User: How does a small protein hold on to a site made of β-strands and loops, where exposed backbone groups need hydrogen-bond partners and nearby aromatic and aliphatic side chains favor shelter from water? The target is an Actinomycetes ChsH2 C-terminal OB-fold domain-containing protein, possibly just one domain of it, and the design is an 89-residue minibinder.

Target sequence: MSASKQQPVAEGLFTWPSDEPQLIGSERDGRYSFPARPNENQVLLKRRGTLWGFTTQQFRPPSPPYDGDDTAETFEPYALGYVELPGQLMVQARFTESSSDKLTIGQQMELRVVPYTVRPDGTEILTFAFAPVEGN

Starting binder: MKRTAEEYLEEIINIVIENAKDPEDPSTLSEEDKERIRNLAEETAEDGYSPETVLFAFIKVLRSLGKFVDHDLLYLAFGNSPKYAFLFQ

The predicted pose of the binder on its target:
């Protein structure tokens, strides 16, 4: 019996384990969707795309209505938006880079599988995000 | 006549740009301007726009304006609506 130490946040979102993970979507009549839809052909989506647009959350939001259990000191800024996978679709995602100064519309982005949370039993839950492709 | 999600979000974003002491921090708006934003958010919800449509419209408007406004604005506008809780995940 293998012990589970890591698992994806949801079944069928991305290929895992994999050295080159890919999102799992659907194709129907030449149109792509993500997440994969029941009763449609599943397809693997491209690993790289371009940053189409984004926003960031730099400061802990007012509470209420924000209900996170962090503080202003422990709040982790995040970025989210859309990556256009060429010839397929735009995918909404969080990004590994959270600084607006380091994100540029049009830059190349690549899929990563990243930690999301840890369950009380110690299992690490994994999700996906896009990262800027390192370059000069 | 029903406004598009983009028209609603553009109006909301412009309130921040024109009136906030710090446009990157929507909490610096007056209470009157915050109420204007919440009223627009209620109209957006009444017109039936999904959370996904609202987020996309927000980012599309930011992209087209060439401005940056923090996601905190969506929290201010929609944060009390259970329909839109998804935006804050």
């Amino acid at each position: 019996m293998s012990a589970s130490k890591q698992q994806p946040v949801a079944e069928g979102l991305f290929t895992w384990p994999s050295d080159e993970p890919q999102l799992i979507g659907s194709e129907r009549d030449g149109r792509y969707s993500f997440p994969a839809r029941p009763n449609e052909n599943q397809v693997l989506l491209k690993r790289r795309g371009t940053l189409w647009g984004f926003t960031t959350q730099q400061f802990r939001p007012p509470s209420p209505p924000y209900d996170g259990d962090d503080t202003a000191e422990t709040f982790e800024p995040y970025a989210l938006g859309y990556v256009e996978l060429p010839g397929q679709l735009m995918v909404q995602a969080r990004f590994t880079e959270s600084s607006s100064d380091k994100l540029t519309i049009g830059q190349q982005m690549e899929l990563r599988v990243v930690p999301y949370t840890v369950r009380p039993d110690g299992t690490e839950i994994l999700t996906f995000a896009f990262a800027p492709v390192e370059g000069n | 006549m029903k406004r598009t999600a983009e028209e609603y979000l553009e109006e909301i974003i412009n309130i921040v740009i024109e009136n906030a002491k710090d446009p990157e921090d929507p909490s610096t708006l007056s209470e009157e301007d915050k109420e204007r934003i919440r009223n627009l958010a209620e109209e957006t919800a009444e017109d039936g726009y999904s959370p996904e449509t609202v987020l996309f419209a927000f980012i599309k408007v930011l992209r087209s304006l060439g401005k940056f406004v923090d996601h905190d604005l969506l929290y201010l506008a929609f944060g009390n609506s259970p329909k839109y809780a998804f935006l804050f995940q």

Expert: It has to match both shape and polarity. The starting binder lays helix 3 across the target's strands, while the following loop and helix 4 run along target Thr55 to Gln58. All structures here are computed, and every statement about binding is a prediction from a modeled interface, not a measurement. Each candidate is compared with the parent, the best design up to that point.

User: What does F58R+D70G do?

Expert: The candidate is far less likely to bind, by the model. In the parent, binder Phe58 on helix 3 rests against target Thr55, and binder loop residue Asp70 hydrogen-bonds to target Gln57 and the Gln58 backbone. The candidate has no reliable placement, so its contacts are unknown. Charging a nonpolar contact and deleting a polar side chain could each hurt.

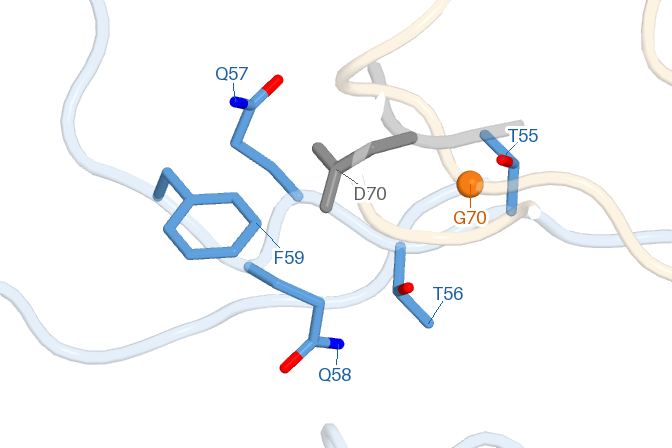
D70G near target Thr55 to Phe59, with the old side chain gray, the new one orange and target residues blue. Here and below, any dashes link polar atoms that lie close in one sampled model; the text follows the consensus of the predictions, so the two can differ.

User: And R63I+F86L?

Expert: Predicted binding becomes much less likely. Binder Arg63, on helix 3, hydrogen-bonds to the backbone of target Trp52 and lies against that residue and Ile105, whereas binder Phe86 has no lasting target contact. Isoleucine's side chain cannot make that bond, which casts suspicion on R63I, though no dependable complex emerges and F86L might disturb the fold.

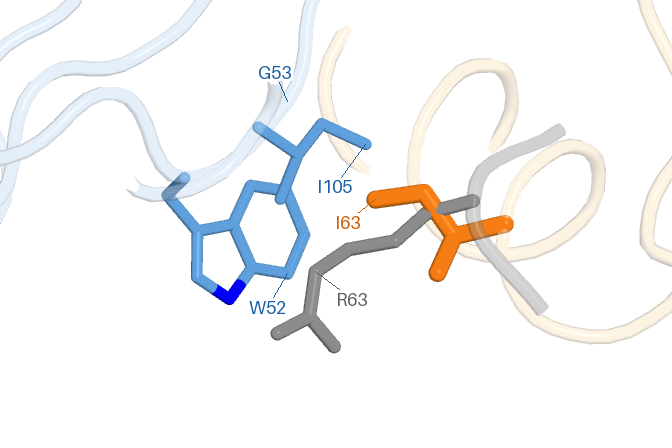
R63I beside target Trp52, Gly53 and Ile105.

User: How does F56H+R63G fare?

Expert: By the model, it is far less likely to bind. Binder Phe56, also on helix 3, normally meets the rings of target Trp52 and Tyr82. Histidine is smaller and more polar, and glycine removes the arginine's reach, so both edits plausibly uncover Trp52. The new arrangement is too uncertain to confirm this.

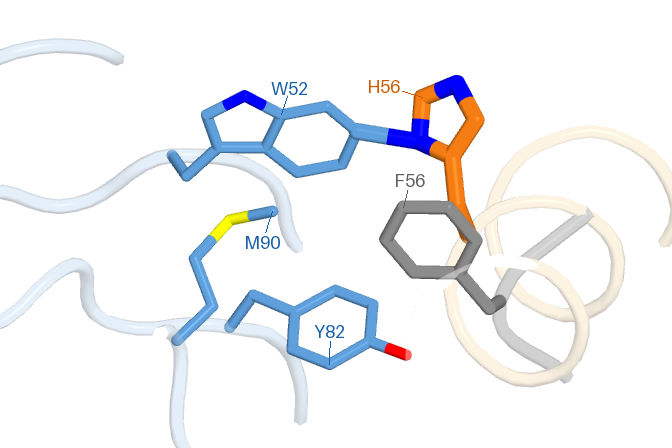
F56H with target Trp52, Tyr82 and Met90.

User: What about R63Y+F68N?

Expert: The modeled chance of binding falls sharply, with no settled position on the target. Binder loop residue Phe68 sits against target Thr56 and Ser100 in the parent, and asparagine offers much less surface. At binder position 63, a rigid tyrosine ring may be unable to reach the backbone as flexible arginine does.

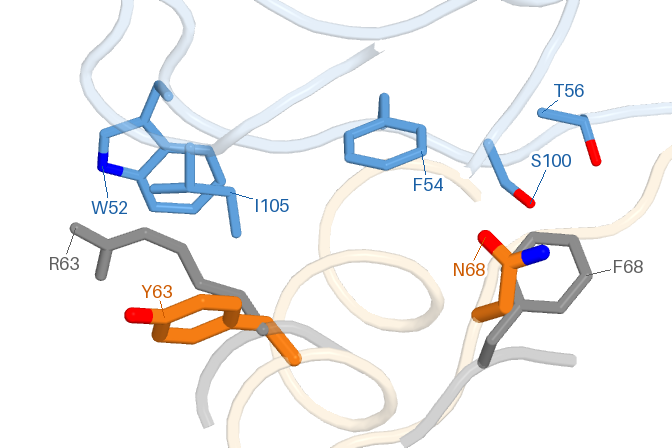
R63Y+F68N overlaid on the parent's pose, with target Trp52, Phe54, Thr56, Ser100 and Ile105.

User: What happens with K60R+R63A?

Expert: This pair is much less likely to bind in the prediction. Binder Lys60 and Arg63 both lean on target Trp52 in the parent. The candidate's contacts cannot be read with confidence, but an arginine one helical turn earlier apparently does not replace the one at 63.

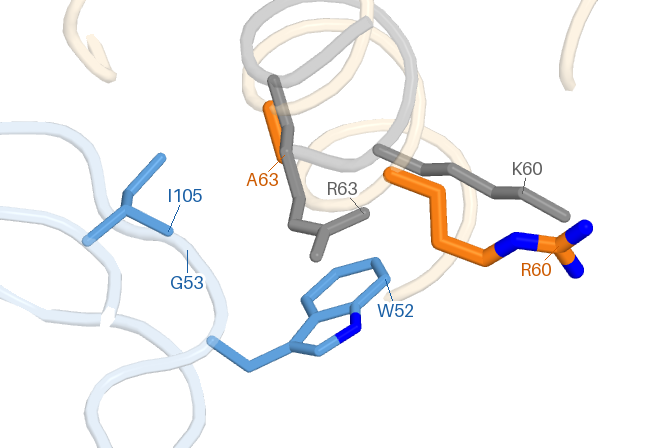
K60R+R63A overlaid on the parent's pose, near target Trp52, Gly53 and Ile105.

User: And E52M+F56I?

Expert: It is less likely to bind, by the model. Binder Ile56 keeps target Tyr82 but loses Trp52, suggesting that a branched side chain cannot bridge the rings as phenylalanine does. Binder Met52 only grazes target Tyr82, as the glutamate does, and also Gln92. Farther off, binder His71 loses its hydrogen bond to target Tyr78, while binder Tyr75 gains target Pro62.

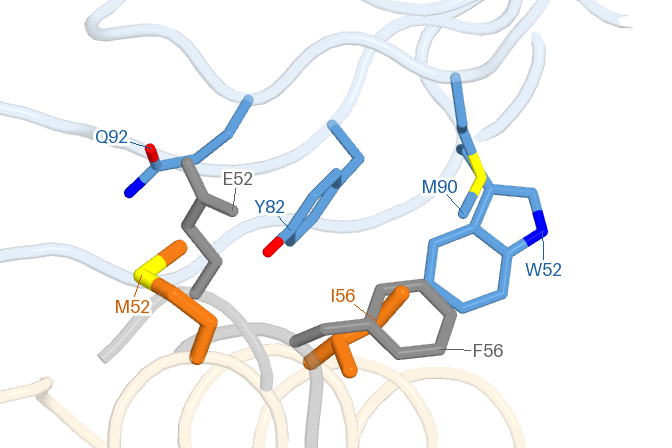
E52M+F56I among target Trp52, Tyr82, Met90 and Gln92.

User: Where does F58Q+R63E land?

Expert: Far below the parent in predicted likelihood of binding, and without a trustworthy pose. Glutamine replaces the binder ring that covers target Thr55. Glutamate reverses the charge at binder position 63 and cannot donate a hydrogen bond to the target's Trp52 backbone, a likely mismatch.

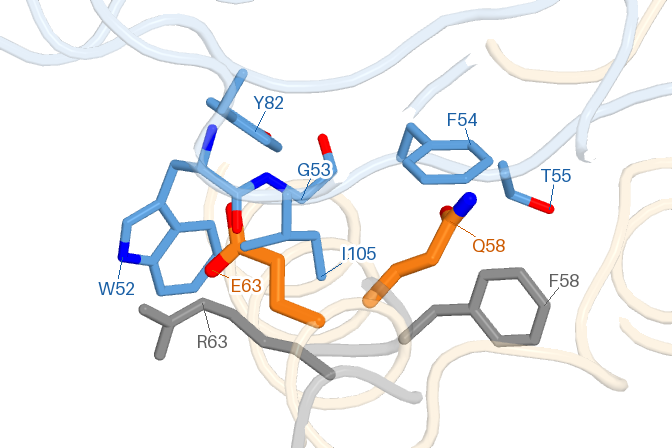
F58Q+R63E overlaid on the parent's pose, with target Trp52 to Thr55, Tyr82 and Ile105.

User: What does E24K+D72N do?

Expert: The candidate is far more likely to bind, by the model, and becomes the parent, carrying both edits forward. On helix 4, binder Asp72 bonds to target Gln57 through its backbone, whereas Asn72 uses its side chain, an amide able to both donate and accept. Binder loop residue Lys24 brushes target Phe59, where Glu24 has no steady contact.

Binder Asp25 and Asp70 also settle against Phe59, and binder His71 gains target Leu80 while losing its bond to Tyr78. Removing negative charge may let this acidic part of the binder sit closer, but neither edit can be credited alone.

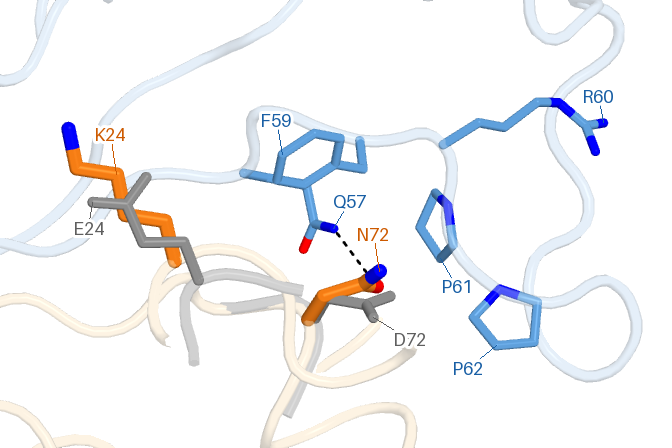
E24K+D72N near target Gln57 and Phe59 to Pro62.

User: What about R63Y+H71D?

Expert: Binding is much less likely, according to the model. In the parent, binder His71 on helix 4 hydrogen-bonds along target Thr55, Thr56 and Gln57 and touches Leu80. Aspartate would bring a charge near that leucine, while the other edit removes the binder's Arg63. No credible complex is available to show which matters more.

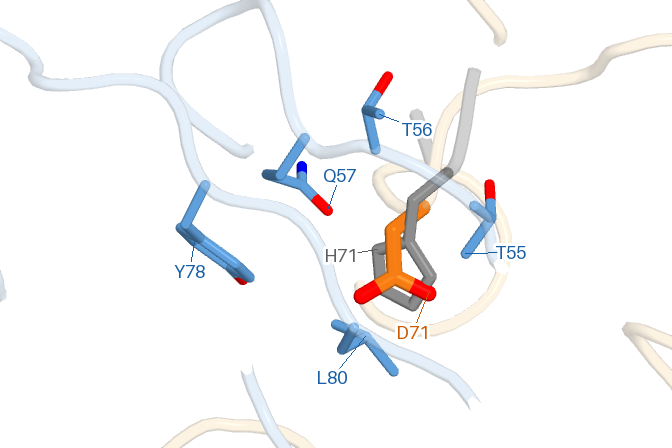
H71D with target Thr55 to Gln57, Tyr78 and Leu80.

User: And F58L+R63G?

Expert: The model makes it far less likely to bind. Binder Leu58 hardly reaches target Thr55, and binder Gly63 loses target Trp52, retaining only a trace of contact with Ile105. The neighboring binder loop suffers too, as Phe68 leaves target Phe54 and Asp70 loses its bond to target Thr56. The smaller residues seem to leave this region underfilled.

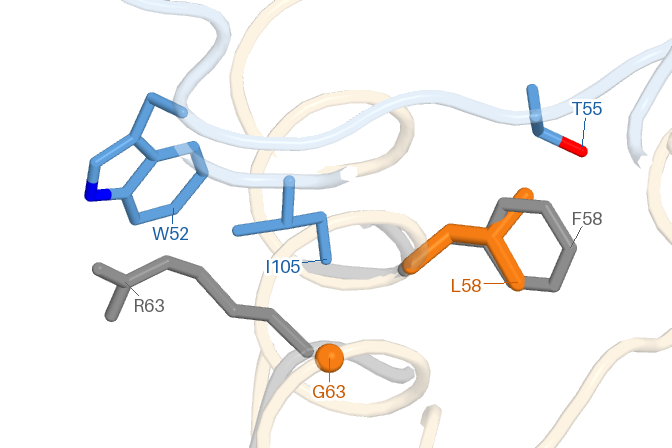
F58L+R63G beside target Trp52, Thr55 and Ile105.

User: How does F68P+D70S compare?

Expert: Its predicted chance of binding is lower. Binder Phe68 spans target Phe54, Thr55, Thr56 and Ser100, and proline holds none of them. Binder Ser70 merely skims the strand, without aspartate's hydrogen bonds. A new contact between binder Leu62 and target Thr55 apparently fails to compensate.

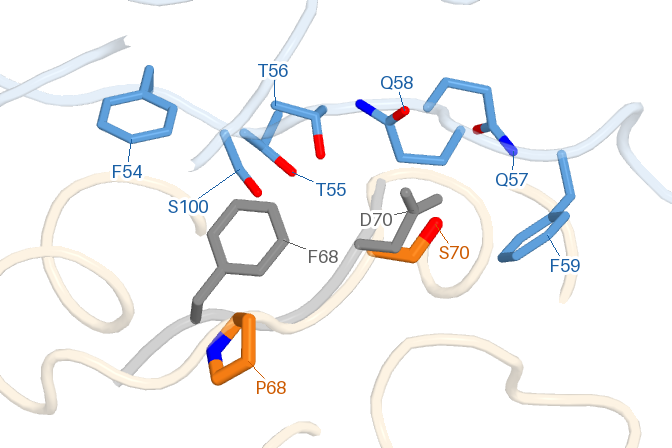
F68P+D70S along target Phe54 to Phe59 and Ser100.

User: What happens with H71F+N72D?

Expert: It is about as likely to bind as the parent, by the model, so the parent stays. Binder Phe71 loses histidine's side-chain bond to target Gln57 but keeps its packing and its backbone bonds to Thr55 and Thr56. Binder Asp72 bonds to Gln57 through both backbone and side chain, while binder Asp70 slips off target Phe59. Ring shape and backbone pairing may be what position 71 mainly supplies.

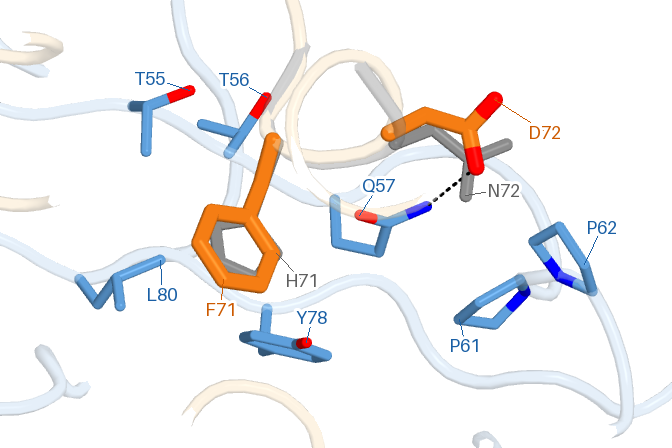
H71F+N72D with target Thr55 to Gln57, Pro61, Pro62, Tyr78 and Leu80.

User: And D25F+Q89E?

Expert: That candidate is predicted to be far less likely to bind. In the parent, binder Asp25 touches target Phe59, and the binder's terminal Gln89 bonds through its backbone to target Arg94. Phenylalanine near a ring and glutamate near arginine both look reasonable, yet no reliable pose results. The contacts do not explain this loss.

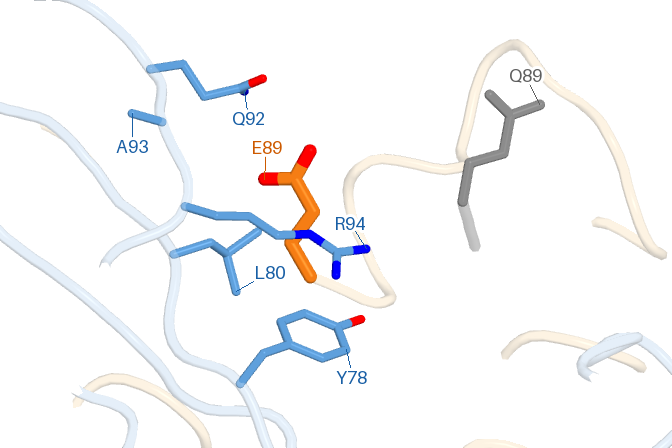
Q89E overlaid on the parent's pose, near target Tyr78, Leu80 and Gln92 to Arg94.

User: What about D25R+D70T?

Expert: The computed likelihood of binding drops steeply. Both binder aspartates border target Phe59 in the parent, and Asp70 also bonds to target Thr56 and the Gln58 backbone. A long cation and a branched neutral residue might unsettle these loops, but the candidate's placement is too doubtful to tell.

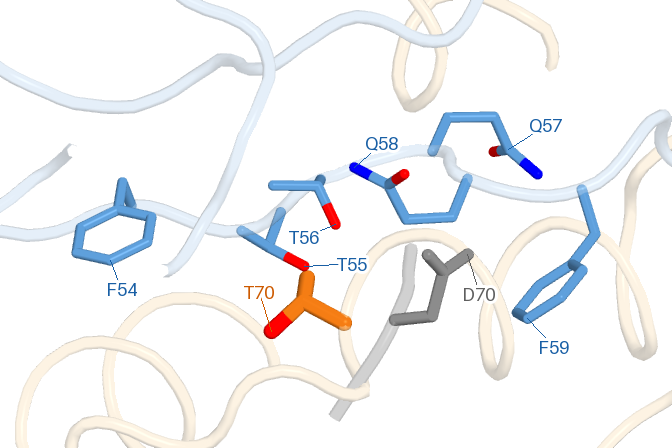
D70T overlaid on the parent's pose, along target Phe54 to Phe59.

User: How does F56L+R63A fare?

Expert: It is much less likely to bind, by the model. Binder Leu56 retains target Trp52 and Tyr82 but loses Met90. Binder Ala63 lacks the bond to the target's Trp52 backbone and scarcely reaches Trp52 or Ile105. With other contacts preserved, the cost probably comes from thinner coverage of this patch.

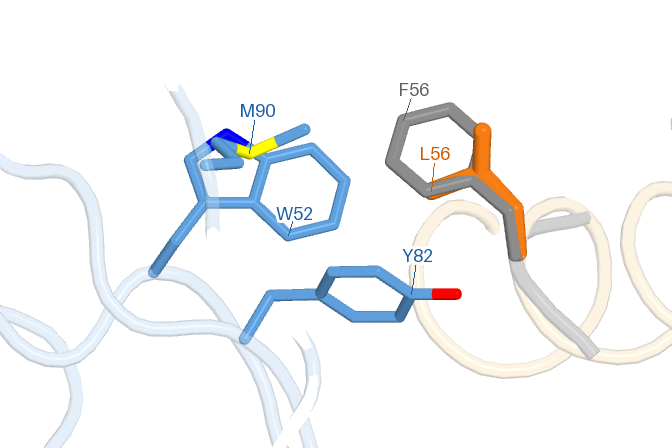
F56L against target Trp52, Tyr82 and Met90.

User: And K60V+R63G?

Expert: The model rates binding far less likely and gives no convincing pose. Lysine and arginine have long hydrocarbon stems that can lie along an aromatic ring, as both binder residues do with target Trp52 in the parent. Shortening them presumably exposes that ring, besides removing arginine's hydrogen bond.

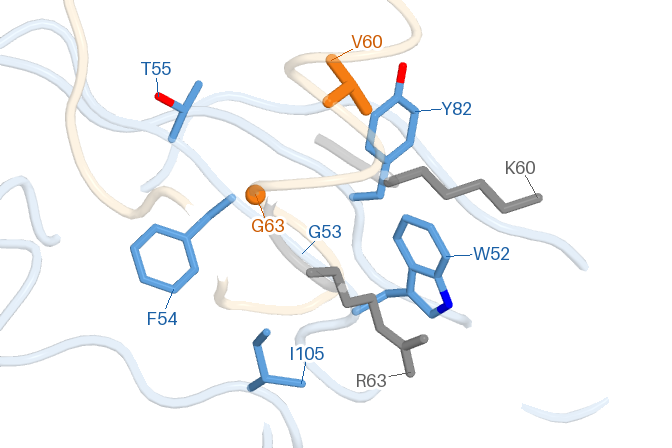
K60V+R63G overlaid on the parent's pose, with target Trp52 to Thr55, Tyr82 and Ile105.

User: What does L55F+D70Y do?

Expert: This candidate is more likely to bind, by the model, and both edits pass into the new parent. On helix 3, binder Phe55 keeps leucine's contacts with target Leu80 and Gln92 and extends to Gly81 and Tyr82. Binder Tyr70 gives up aspartate's hydrogen bonds and lies against target Gln58 and Phe59.

Nearby, binder His71 regains its bond to target Tyr78, and binder Asn72 loses its side-chain bond to target Gln57. Broader aromatic coverage may outweigh the lost polar contacts, though each ring's share is unknown.

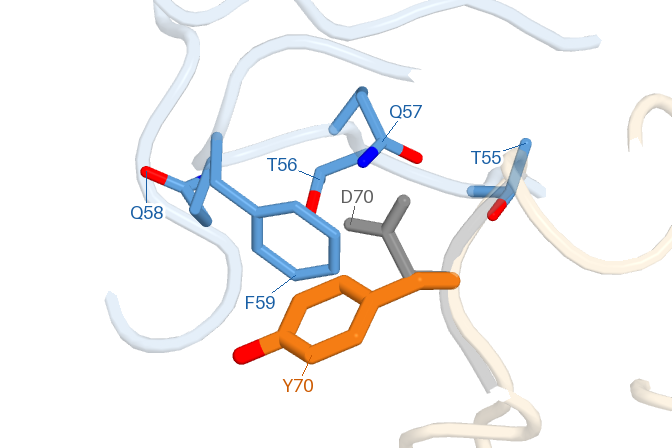
D70Y beside target Thr55 to Phe59.

User: What about Y70S+N72D?

Expert: The predicted likelihood of binding is essentially unchanged, and the parent is kept. Binder Ser70 makes only glancing contacts, but binder Asp72 lies along target Gln57 to Phe59, bonding to Gln57 and the backbones of Gln58 and Phe59. A carboxylate suits exposed backbone NH groups, so it may offset the missing ring.

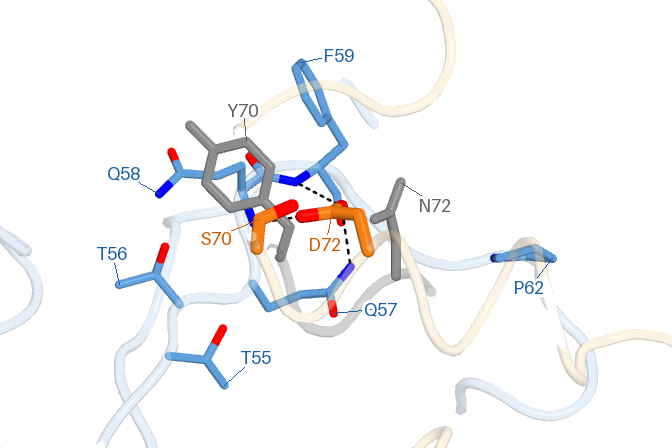
Y70S+N72D near target Thr55 to Phe59 and Pro62.

User: And F55H+K60V?

Expert: By the model, it is less likely to bind. Binder His55 keeps target Leu80 and Gln92 and forms hydrogen bonds to Tyr82 and Gln92, but loses close packing with Gly81 and Tyr82. Binder Val60 still touches target Trp52. The new bonds may not repay the cost of taking a polar ring out of water, although valine or the loss of binder His71's bond to target Tyr78 could contribute.

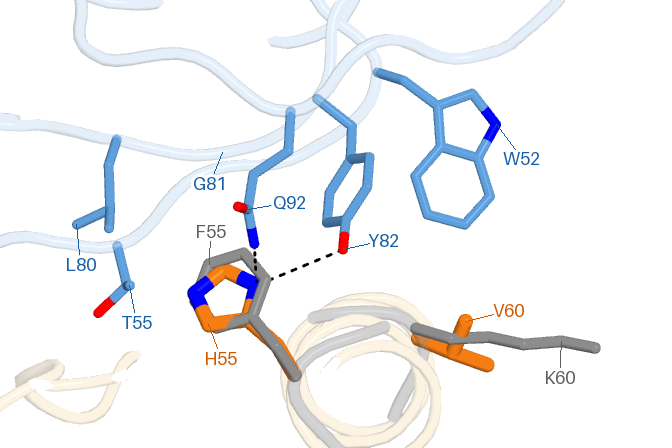
F55H+K60V with target Trp52, Thr55, Leu80 to Tyr82 and Gln92.

User: Which design ranks highest overall?

Expert: The one carrying E24K+L55F+D70Y+D72N. It is far more likely to bind than the start, by the model, and its interface is confidently predicted.

Final binder: MKRTAEEYLEEIINIVIENAKDPKDPSTLSEEDKERIRNLAEETAEDGYSPETVFFAFIKVLRSLGKFVYHNLLYLAFGNSPKYAFLFQ

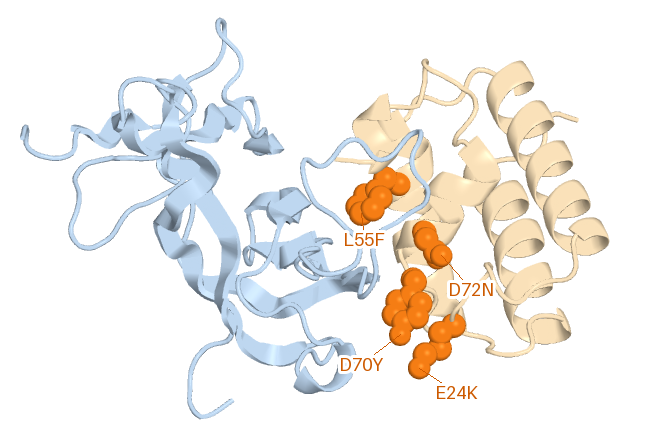
The whole final complex, with the target pale blue, the binder pale orange and side chains that differ from the start as orange spheres.

User: What does this target want from a binder?

Expert: The predictions favor broad nonpolar coverage from helix 3. Binder Phe55 and Phe56 cover the target's Leu80, Tyr82, Met90 and Trp52 surface, supported by binder Ile59 and Lys60, while binder Phe58 and loop residue Phe68 cover the area around target Thr55. They also favor arginine at binder position 63, long enough to lie against target Trp52 and bond to its backbone. Every candidate replacing it fares far worse, though always with another edit present.

Along target Thr55 to Phe59, the predictions favor backbone hydrogen bonds from binder Val69 and His71, with some freedom in the side chains. Binder Tyr70 with Asn72 ranks about level with Ser70 with Asp72, and phenylalanine is tolerated at 71 alongside Asp72. Binder Lys24 is favored together with Asn72, and binder Tyr75, never edited, covers the target's proline-rich loop.

The changes to avoid, as inferred from paired edits, are replacing binder Arg63, making the interface phenylalanines smaller or more polar, and putting bulky residues at binder position 25. Extra hydrogen bonds do not by themselves ensure better predicted binding.